Engineer: The target is AcnR, an HTH-type transcriptional repressor from Rothia: MPKVSEEYKKNRRSQIIDVARECFIKHGYQKTSMNEIIAATGLSAGAIYNHFGSKNDIMLEAARLDLAPFTRVRADKPWDYVLGCLRLLDATKTRRFLLATWGEAVSSPDISAVVTEQLTDLRDMALDRYREWGSRELDFTEEELDGWLDVIGAAVLSVLTGYVVQTQLLGKEKRDAYLEYASAILTQS

The starting design is a 64-residue minibinder: SLDEIFSIYLSKAEKILDKDNSEEGRFFVSNFLEALKPFIEKTGSEKTKEALRKLLERLESEKK

Modelled complex:
């Protein structure tokens, strides 16, 4: 009974988040009201408020949940981890929501903080893997390793954010070329 | 050394442009080079800084 109840709660929260994402993408965060989200879900106001106190709470959780699949990418090499992350960004709704969030971050400190957390977390997940691999496979001093990780961290962020922007704005027919560029740059031998 | 790593990344970026001078290839390389620029300017050799400058100039001249 508790497991079934928690599964229903989880599905309800995901439903609300998915509907809210569509509203935020379509109308923008500022123009979307809690009442509009409630109406779009088809749920009662009480059902929604049982899960979320405000649209800000929904946006923050939606943004953090976008990272959950990135924690599950399995890869032998650190560059294969980054390529796996790029493949997760193939999901059109993920890219659309990220761009909407990034655009809103310009004028909203709360959303700016979430975007900074997202980008920092993505970079650090990749860097943890690059550090582990590099400490094992490269003949670097600790200082050289740290210097390299600073550089590759900037490169990883450039590749990840560039993919979102270029694929969403320039079209998906160029995605294979982008993945080839990313592989060429990020692979270390 | 870190400068050798910079040189490798610049060479990879150049190869991308040599193979694919499309708008998408130029955008990718431009973004990548801009991400590396502060590190190269801070700790790169003069040879590496010049290589970066030439690639950035190449991107501007091919912007059309």
């Amino acid at each position: 009974m508790p497991k079934v109840s928690e599964e229903y709660k989880k599905n309800r929260r995901s439903q609300i988040i998915d509907v809210a994402r569509e509203c935020f993408i379509k109308h923008g965060y500022q123009k979307t009201s809690m009442n509009e989200i409630i109406a779009a879900t088809g749920l009662s106001a009480g059902a929604i408020y049982n899960h979320f106190g405000s649209k800000n709470d929904i946006m923050l959780e939606a943004a953090r949940l976008d990272l959950a699949p990135f924690t599950r990418v399995r890869a032998d090499k650190p560059w294969d981890y980054v390529l796996g992350c790029l493949r997760l960004l193939d999901a059109t709704k993920t890219r659309r929501f990220l761009l909407a969030t990034w655009g809103e971050a310009v004028s909203s400190p709360d959303i700016s903080a979430v975007v900074t957390e997202q980008l920092t977390d993505l970079r650090d997940m990749a860097l943890d893997r690059y550090r582990e691999w590099g400490s094992r496979e490269l003949d670097f001093t600790e200082e050289e390793l740290d210097g390299w990780l600073d550089v590759i961290g900037a490169a990883v962020l450039s590749v990840l954010t560039g993919y979102v922007v270029q694929t969403q704005l320039l079209g998906k027919e160029k995605r294979d070329a982008y993945l080839e560029y990313a592989s060429a740059i990020l692979t270390q031998s | 050394s870190l400068d050798e790593i910079f040189s490798i990344y610049l060479s990879k970026a150049e190869k991308i442009l040599d193979k694919d001078n499309s708008e998408e290839g130029r955008f990718f390389v431009s973004n990548f080079l801009e991400a590396l620029k502060p590190f190269i300017e801070k700790t790169g050799s003069e040879k590496t800084k010049e290589a970066l400058r030439k690639l950035l100039e190449r991107l501007e001249s091919e912007k059309k």

How does it sit?

Analyst: Every structure and outcome here is a prediction, with no affinity measurements behind it. Two binder helices lie against a largely helical, hydrophobic surface. On the first, Ile5 meets target Phe140 and Trp148, while Lys12 and Ile16 rest on target Ile185. On the second, Phe28 nestles among target Val159, Tyr178, Tyr181, Ala182 and Ile185. In the connecting loop, Asp20 hydrogen-bonds to target Tyr181.

Engineer: Call the best binder so far the template. What happens with glutamine in place of its Gly25?

Analyst: Predicted affinity is far lower. Gly25, on the second helix, only grazes target Tyr181, and the variant has no reliable pose. There may be too little room for a long side chain.

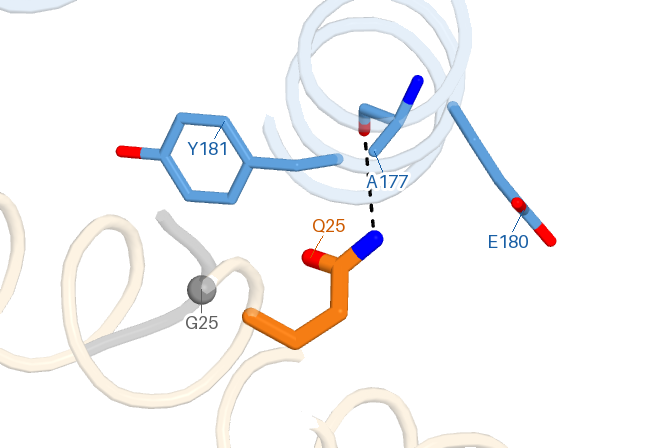
Glutamine (orange) in place of binder Gly25 (gray), with target Ala177, Glu180 and Tyr181 in blue. Dashes in these pictures mark polar contacts in a single prediction; the text counts only contacts that most of the models share.

Engineer: And threonine in place of Lys12?

Analyst: It underperforms badly in silico. Lysine lies against target Ile185 and hydrogen-bonds to the backbone of target Ala184 and Thr187. Threonine is probably too short to do that, though its placement is uncertain.

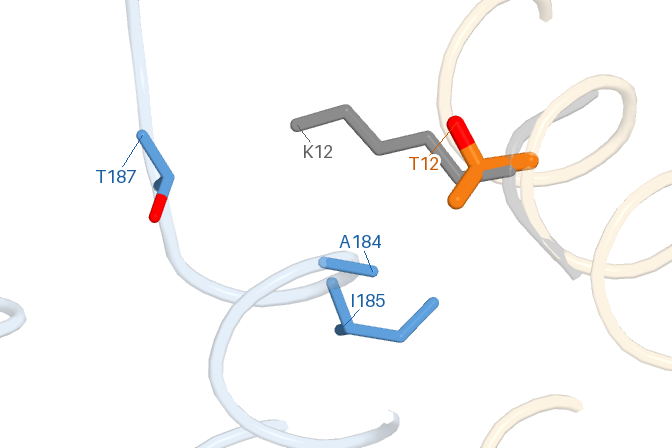
Threonine in place of binder Lys12, overlaid on the earlier pose, with target Ala184, Ile185 and Thr187.

Engineer: What about glutamine in place of Phe28?

Analyst: That replacement is predicted to be severely damaging. The ring occupies the hydrophobic pocket around target Val159, Tyr178 and Tyr181, which a polar amide presumably fills poorly. No dependable pose emerges.

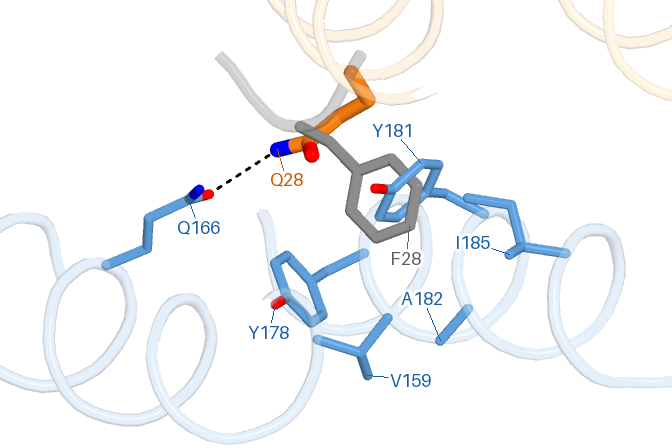
Glutamine in place of binder Phe28, with target Val159, Tyr178, Tyr181 and Ile185.

Engineer: Methionine in place of Asp20?

Analyst: Predicted affinity is much lower. The loop aspartate both touches and hydrogen-bonds to target Tyr181. Methionine cannot readily supply that bond, which may be why the binder's position becomes uncertain.

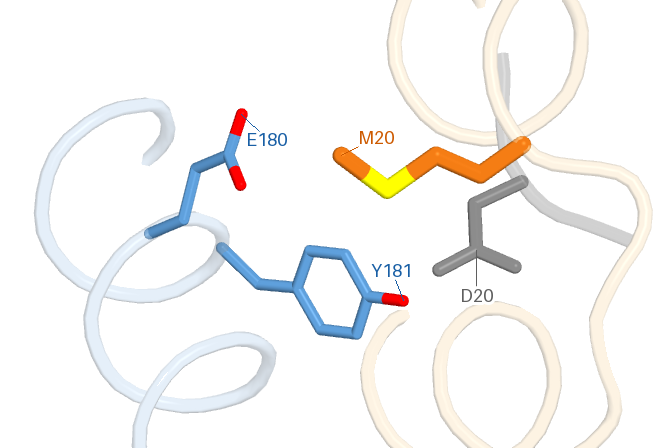
Methionine in place of binder Asp20, with target Glu180 and Tyr181.

Engineer: How does lysine in place of Ile16 fare?

Analyst: In silico it underperforms by a wide margin. Isoleucine rests on target Tyr181 and Ile185, whereas lysine meets target Glu180, Tyr181 and Ala184 in a shifted pose. Binder Asp20 loses its bond to target Tyr181, binder Lys12 its bond to target Ala184, and binder Ile5 its contact with target Trp148. A charge seems ill suited to this nonpolar patch.

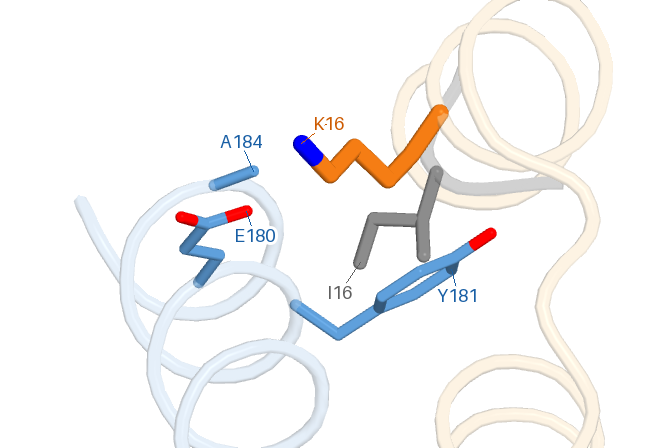
Lysine in place of binder Ile16, the old binder overlaid on the new pose, with target Glu180, Tyr181 and Ala184.

Engineer: And alanine in place of Gly25?

Analyst: Predicted affinity is higher, and this becomes the template. Alanine settles against target Tyr181, which glycine only brushes, so a methyl group apparently fits where glutamine does not. The gain comes despite binder Tyr9 losing its bond to target Trp148 and its contact with target Val151.

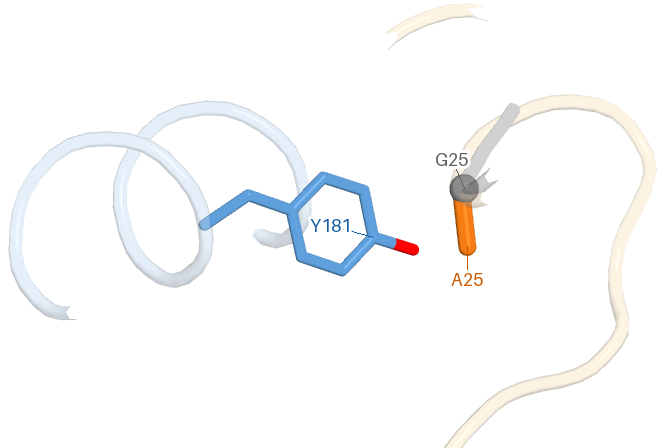
Alanine in place of binder Gly25, with target Tyr181.

Engineer: What does aspartate in place of Leu36 do?

Analyst: It underperforms the template in silico. The second-helix leucine covers target Val151, while aspartate merely skims target Val151, Ala154 and Ala155, a surface that probably disfavors a carboxylate. Binder Tyr9 regains its lost contacts, but that does not compensate.

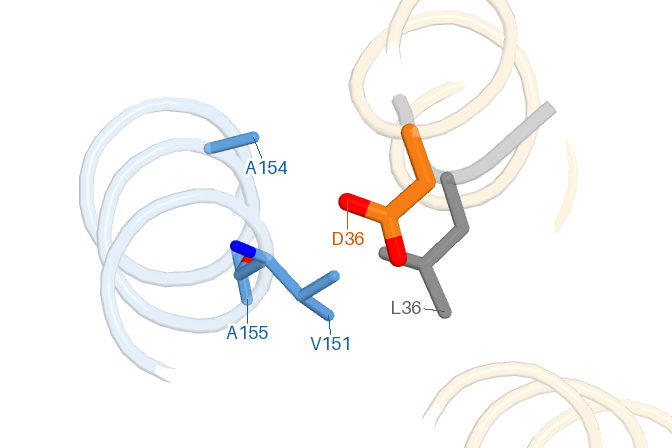
Aspartate in place of binder Leu36, with target Val151, Ala154 and Ala155.

Engineer: Tryptophan in place of Lys12?

Analyst: This is predicted to be very damaging. The template's lysine touches target Ile185 and bonds to the backbone of target Thr187, while the variant cannot be placed reliably. Together with the threonine trial, that suggests a need for a slender, flexible chain with a polar tip.

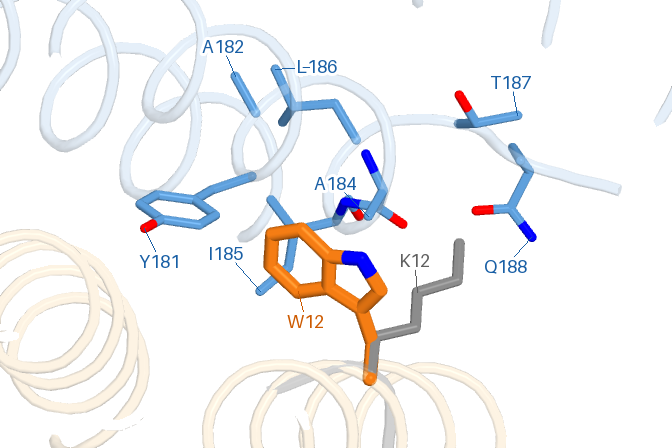
Tryptophan in place of binder Lys12, overlaid on the earlier pose, with target Ala184, Ile185 and Thr187.

Engineer: How about glycine in place of Ile5?

Analyst: Predicted affinity is lower. Isoleucine leans on target Phe140 and Trp148, and glycine keeps no stable contact. Losing that hydrophobic cover is the likely cost, and glycine may also loosen the first helix.

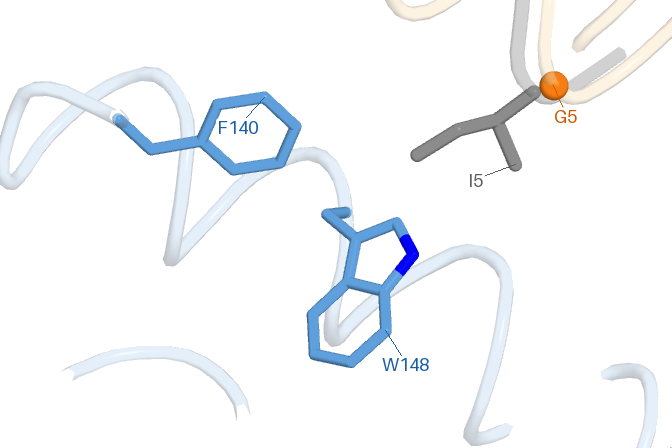
Glycine in place of binder Ile5, with target Phe140 and Trp148.

Engineer: And lysine in place of Ala25?

Analyst: It underperforms heavily in silico. Alanine's contact with target Tyr181 gives way to an uncertain pose. As with glutamine, the side chain is probably too long for the space.

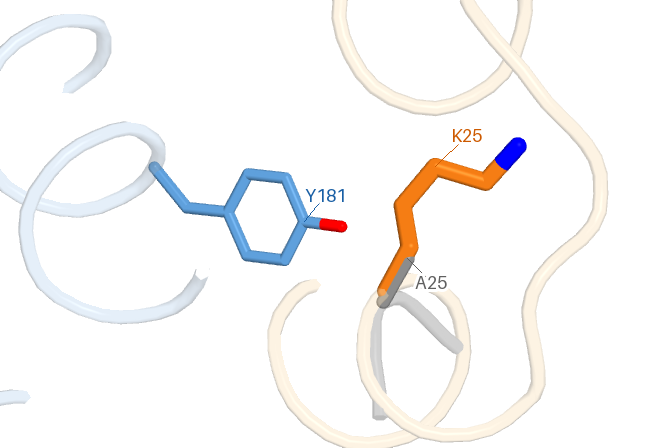
Lysine in place of binder Ala25, with target Tyr181.

Engineer: What about glutamine in place of Phe27?

Analyst: It outperforms the template in silico and is carried forward alongside Ala25. This second-helix phenylalanine lies against target Gln166, while glutamine only brushes target Gln166 and Leu170. Elsewhere, binder Ser1 and Ile5 pick up target Glu144, binder Tyr9 bonds to target Trp148 again, and binder Phe39 leaves target Val151. A polar residue may suit this spot, but the local contacts do not explain the gain.

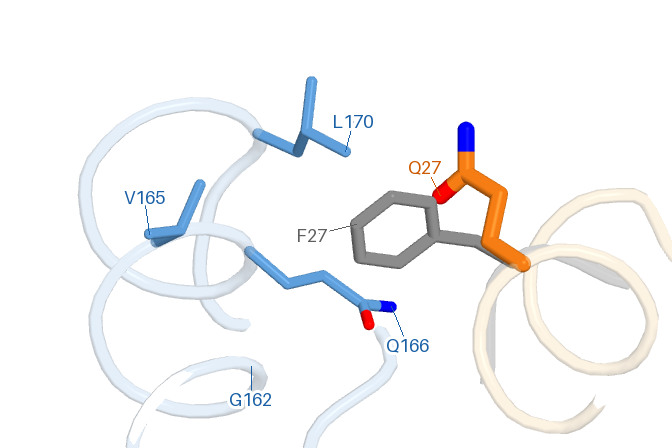
Glutamine in place of binder Phe27, with target Gly162, Val165, Gln166 and Leu170.

Engineer: Phenylalanine in place of Ile5?

Analyst: The replacement is predicted to be damaging. The ring keeps target Phe140 and Trp148 but trades target Glu144 for Leu138. Despite some new packing elsewhere, backbone hydrogen bonds disappear between binder Ser1 and target Glu144 and between binder Phe32 and target Ser158, which may account for the drop.

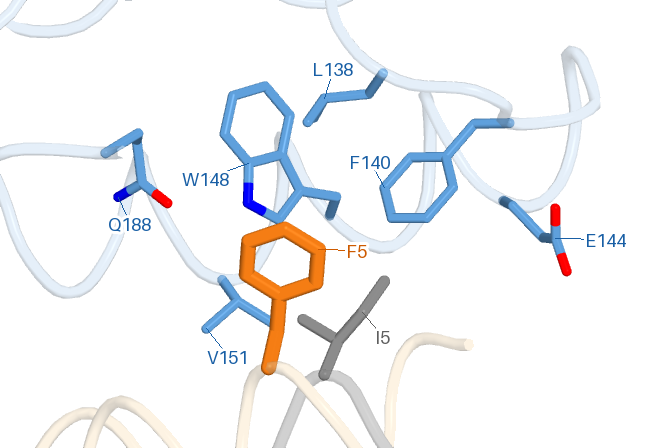
Phenylalanine in place of binder Ile5, with target Leu138, Phe140, Glu144 and Trp148.

Engineer: How does tyrosine in place of Asn31 fare?

Analyst: Predicted affinity is about unchanged, so the template stays. Asparagine, on the second helix, hardly reaches target Ser158. Tyrosine lies against target Ser158 and Gly162 and hydrogen-bonds to target Thr161, yet these added contacts bring no evident benefit.

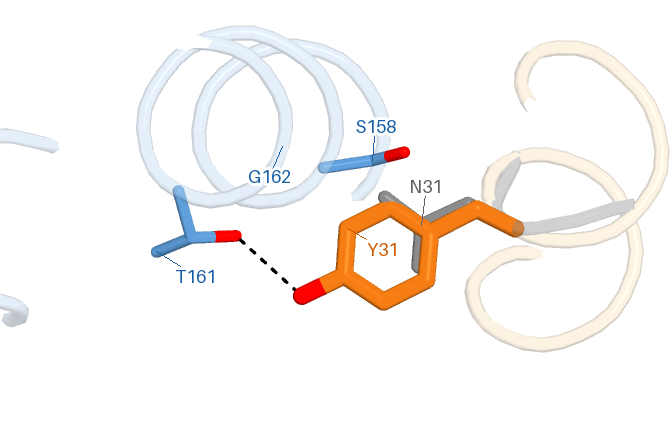
Tyrosine in place of binder Asn31, with target Ser158, Thr161 and Gly162.

Engineer: And tyrosine in place of Phe32?

Analyst: Predicted affinity is far lower. Either ring reaches from the second helix to target Ala155 and Ile185, but tyrosine loses the backbone hydrogen bond with target Ser158. Binder Ser1 and Ile5 also lose contacts, and a salt bridge gained between binder Glu24 and target Lys174 does not rescue the design. Burying a hydroxyl against nonpolar residues is a plausible cost.

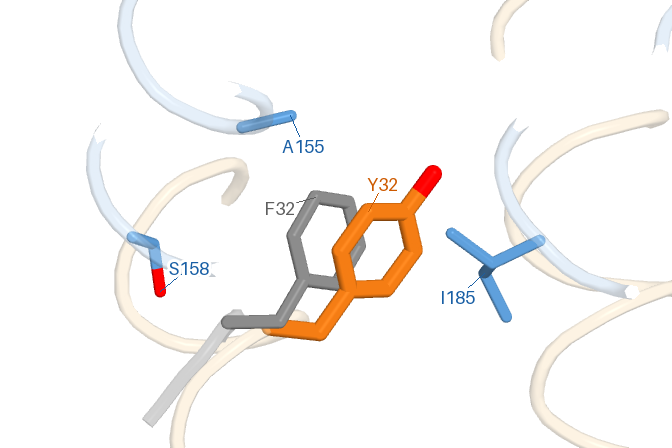
Tyrosine in place of binder Phe32, with target Ala155, Ser158 and Ile185.

Engineer: What does tryptophan in place of Ile5 do?

Analyst: It is predicted to be tolerated, about level with the template, which keeps isoleucine. Tryptophan retains target Trp148 and exchanges target Phe140 and Glu144 for Trp133, Leu138 and Gln188. Its longer reach may offset the hydrogen bonds lost at binder Ser1 and Tyr9, giving a compensation that phenylalanine lacks.

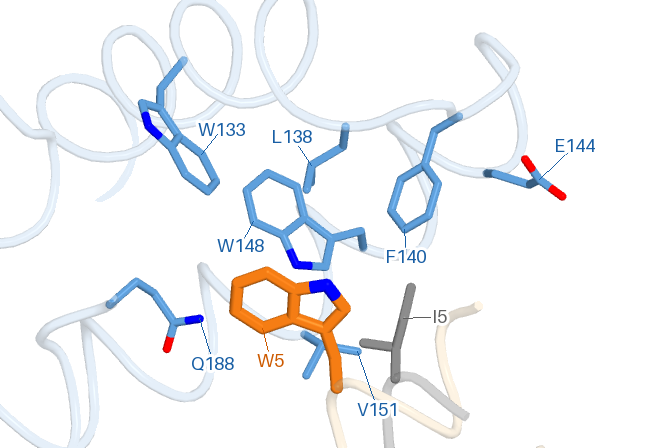
Tryptophan in place of binder Ile5, with target Trp133, Leu138, Trp148 and Gln188.

Engineer: Methionine in place of Phe28?

Analyst: In silico it underperforms drastically. Without the ring among target Val159, Tyr178 and Tyr181, there is again no trustworthy pose. Since both methionine and glutamine fall short, the pocket seems to need aromatic shape as well as hydrophobicity.

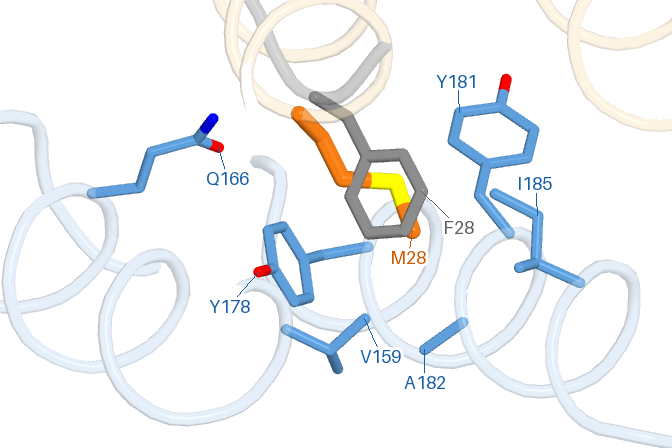
Methionine in place of binder Phe28, with target Val159, Tyr178, Tyr181 and Ile185.

Engineer: Which design is best overall?

Analyst: The one with alanine in place of Gly25 and glutamine in place of Phe27, whose predicted affinity is far higher than the starting design's. Its interface is modelled confidently, and its sequence is: SLDEIFSIYLSKAEKILDKDNSEEARQFVSNFLEALKPFIEKTGSEKTKEALRKLLERLESEKK

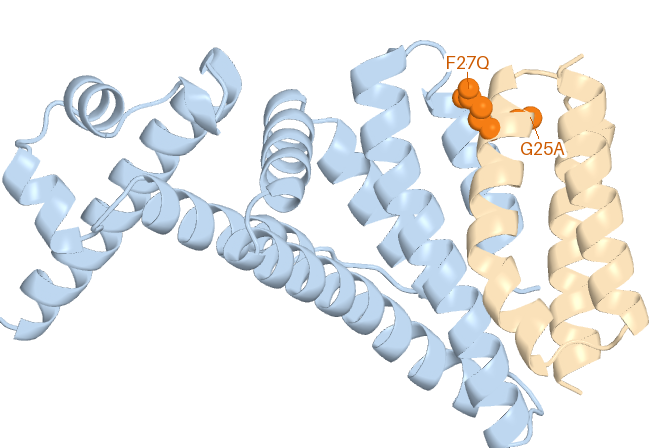
The final complex, with the target pale blue, the binder pale orange and the changed side chains, Ala25 and Gln27, as orange spheres.

Engineer: So what does this target want from a binder?

Analyst: The predictions favor a close fit around target Tyr181 and Ile185. On the binder, that means phenylalanine at 28 and 32, hydrophobic isoleucine at 16 and a small alanine at 25, with Lys12 and Asp20 supplying hydrogen bonds. Farther along, they favor binder Leu36 over target Val151, and isoleucine or tryptophan at binder position 5 against target Trp148. Glutamine is preferred to phenylalanine at binder position 27, while 31 accepts asparagine or tyrosine.

The binder changes they disfavor are long side chains at 25, lysine at 16, aspartate at 36, a hydroxyl on the ring at 32, loss of the ring at 28, glycine or phenylalanine at 5, and giving up the hydrogen-bonding lysine and aspartate at 12 and 20.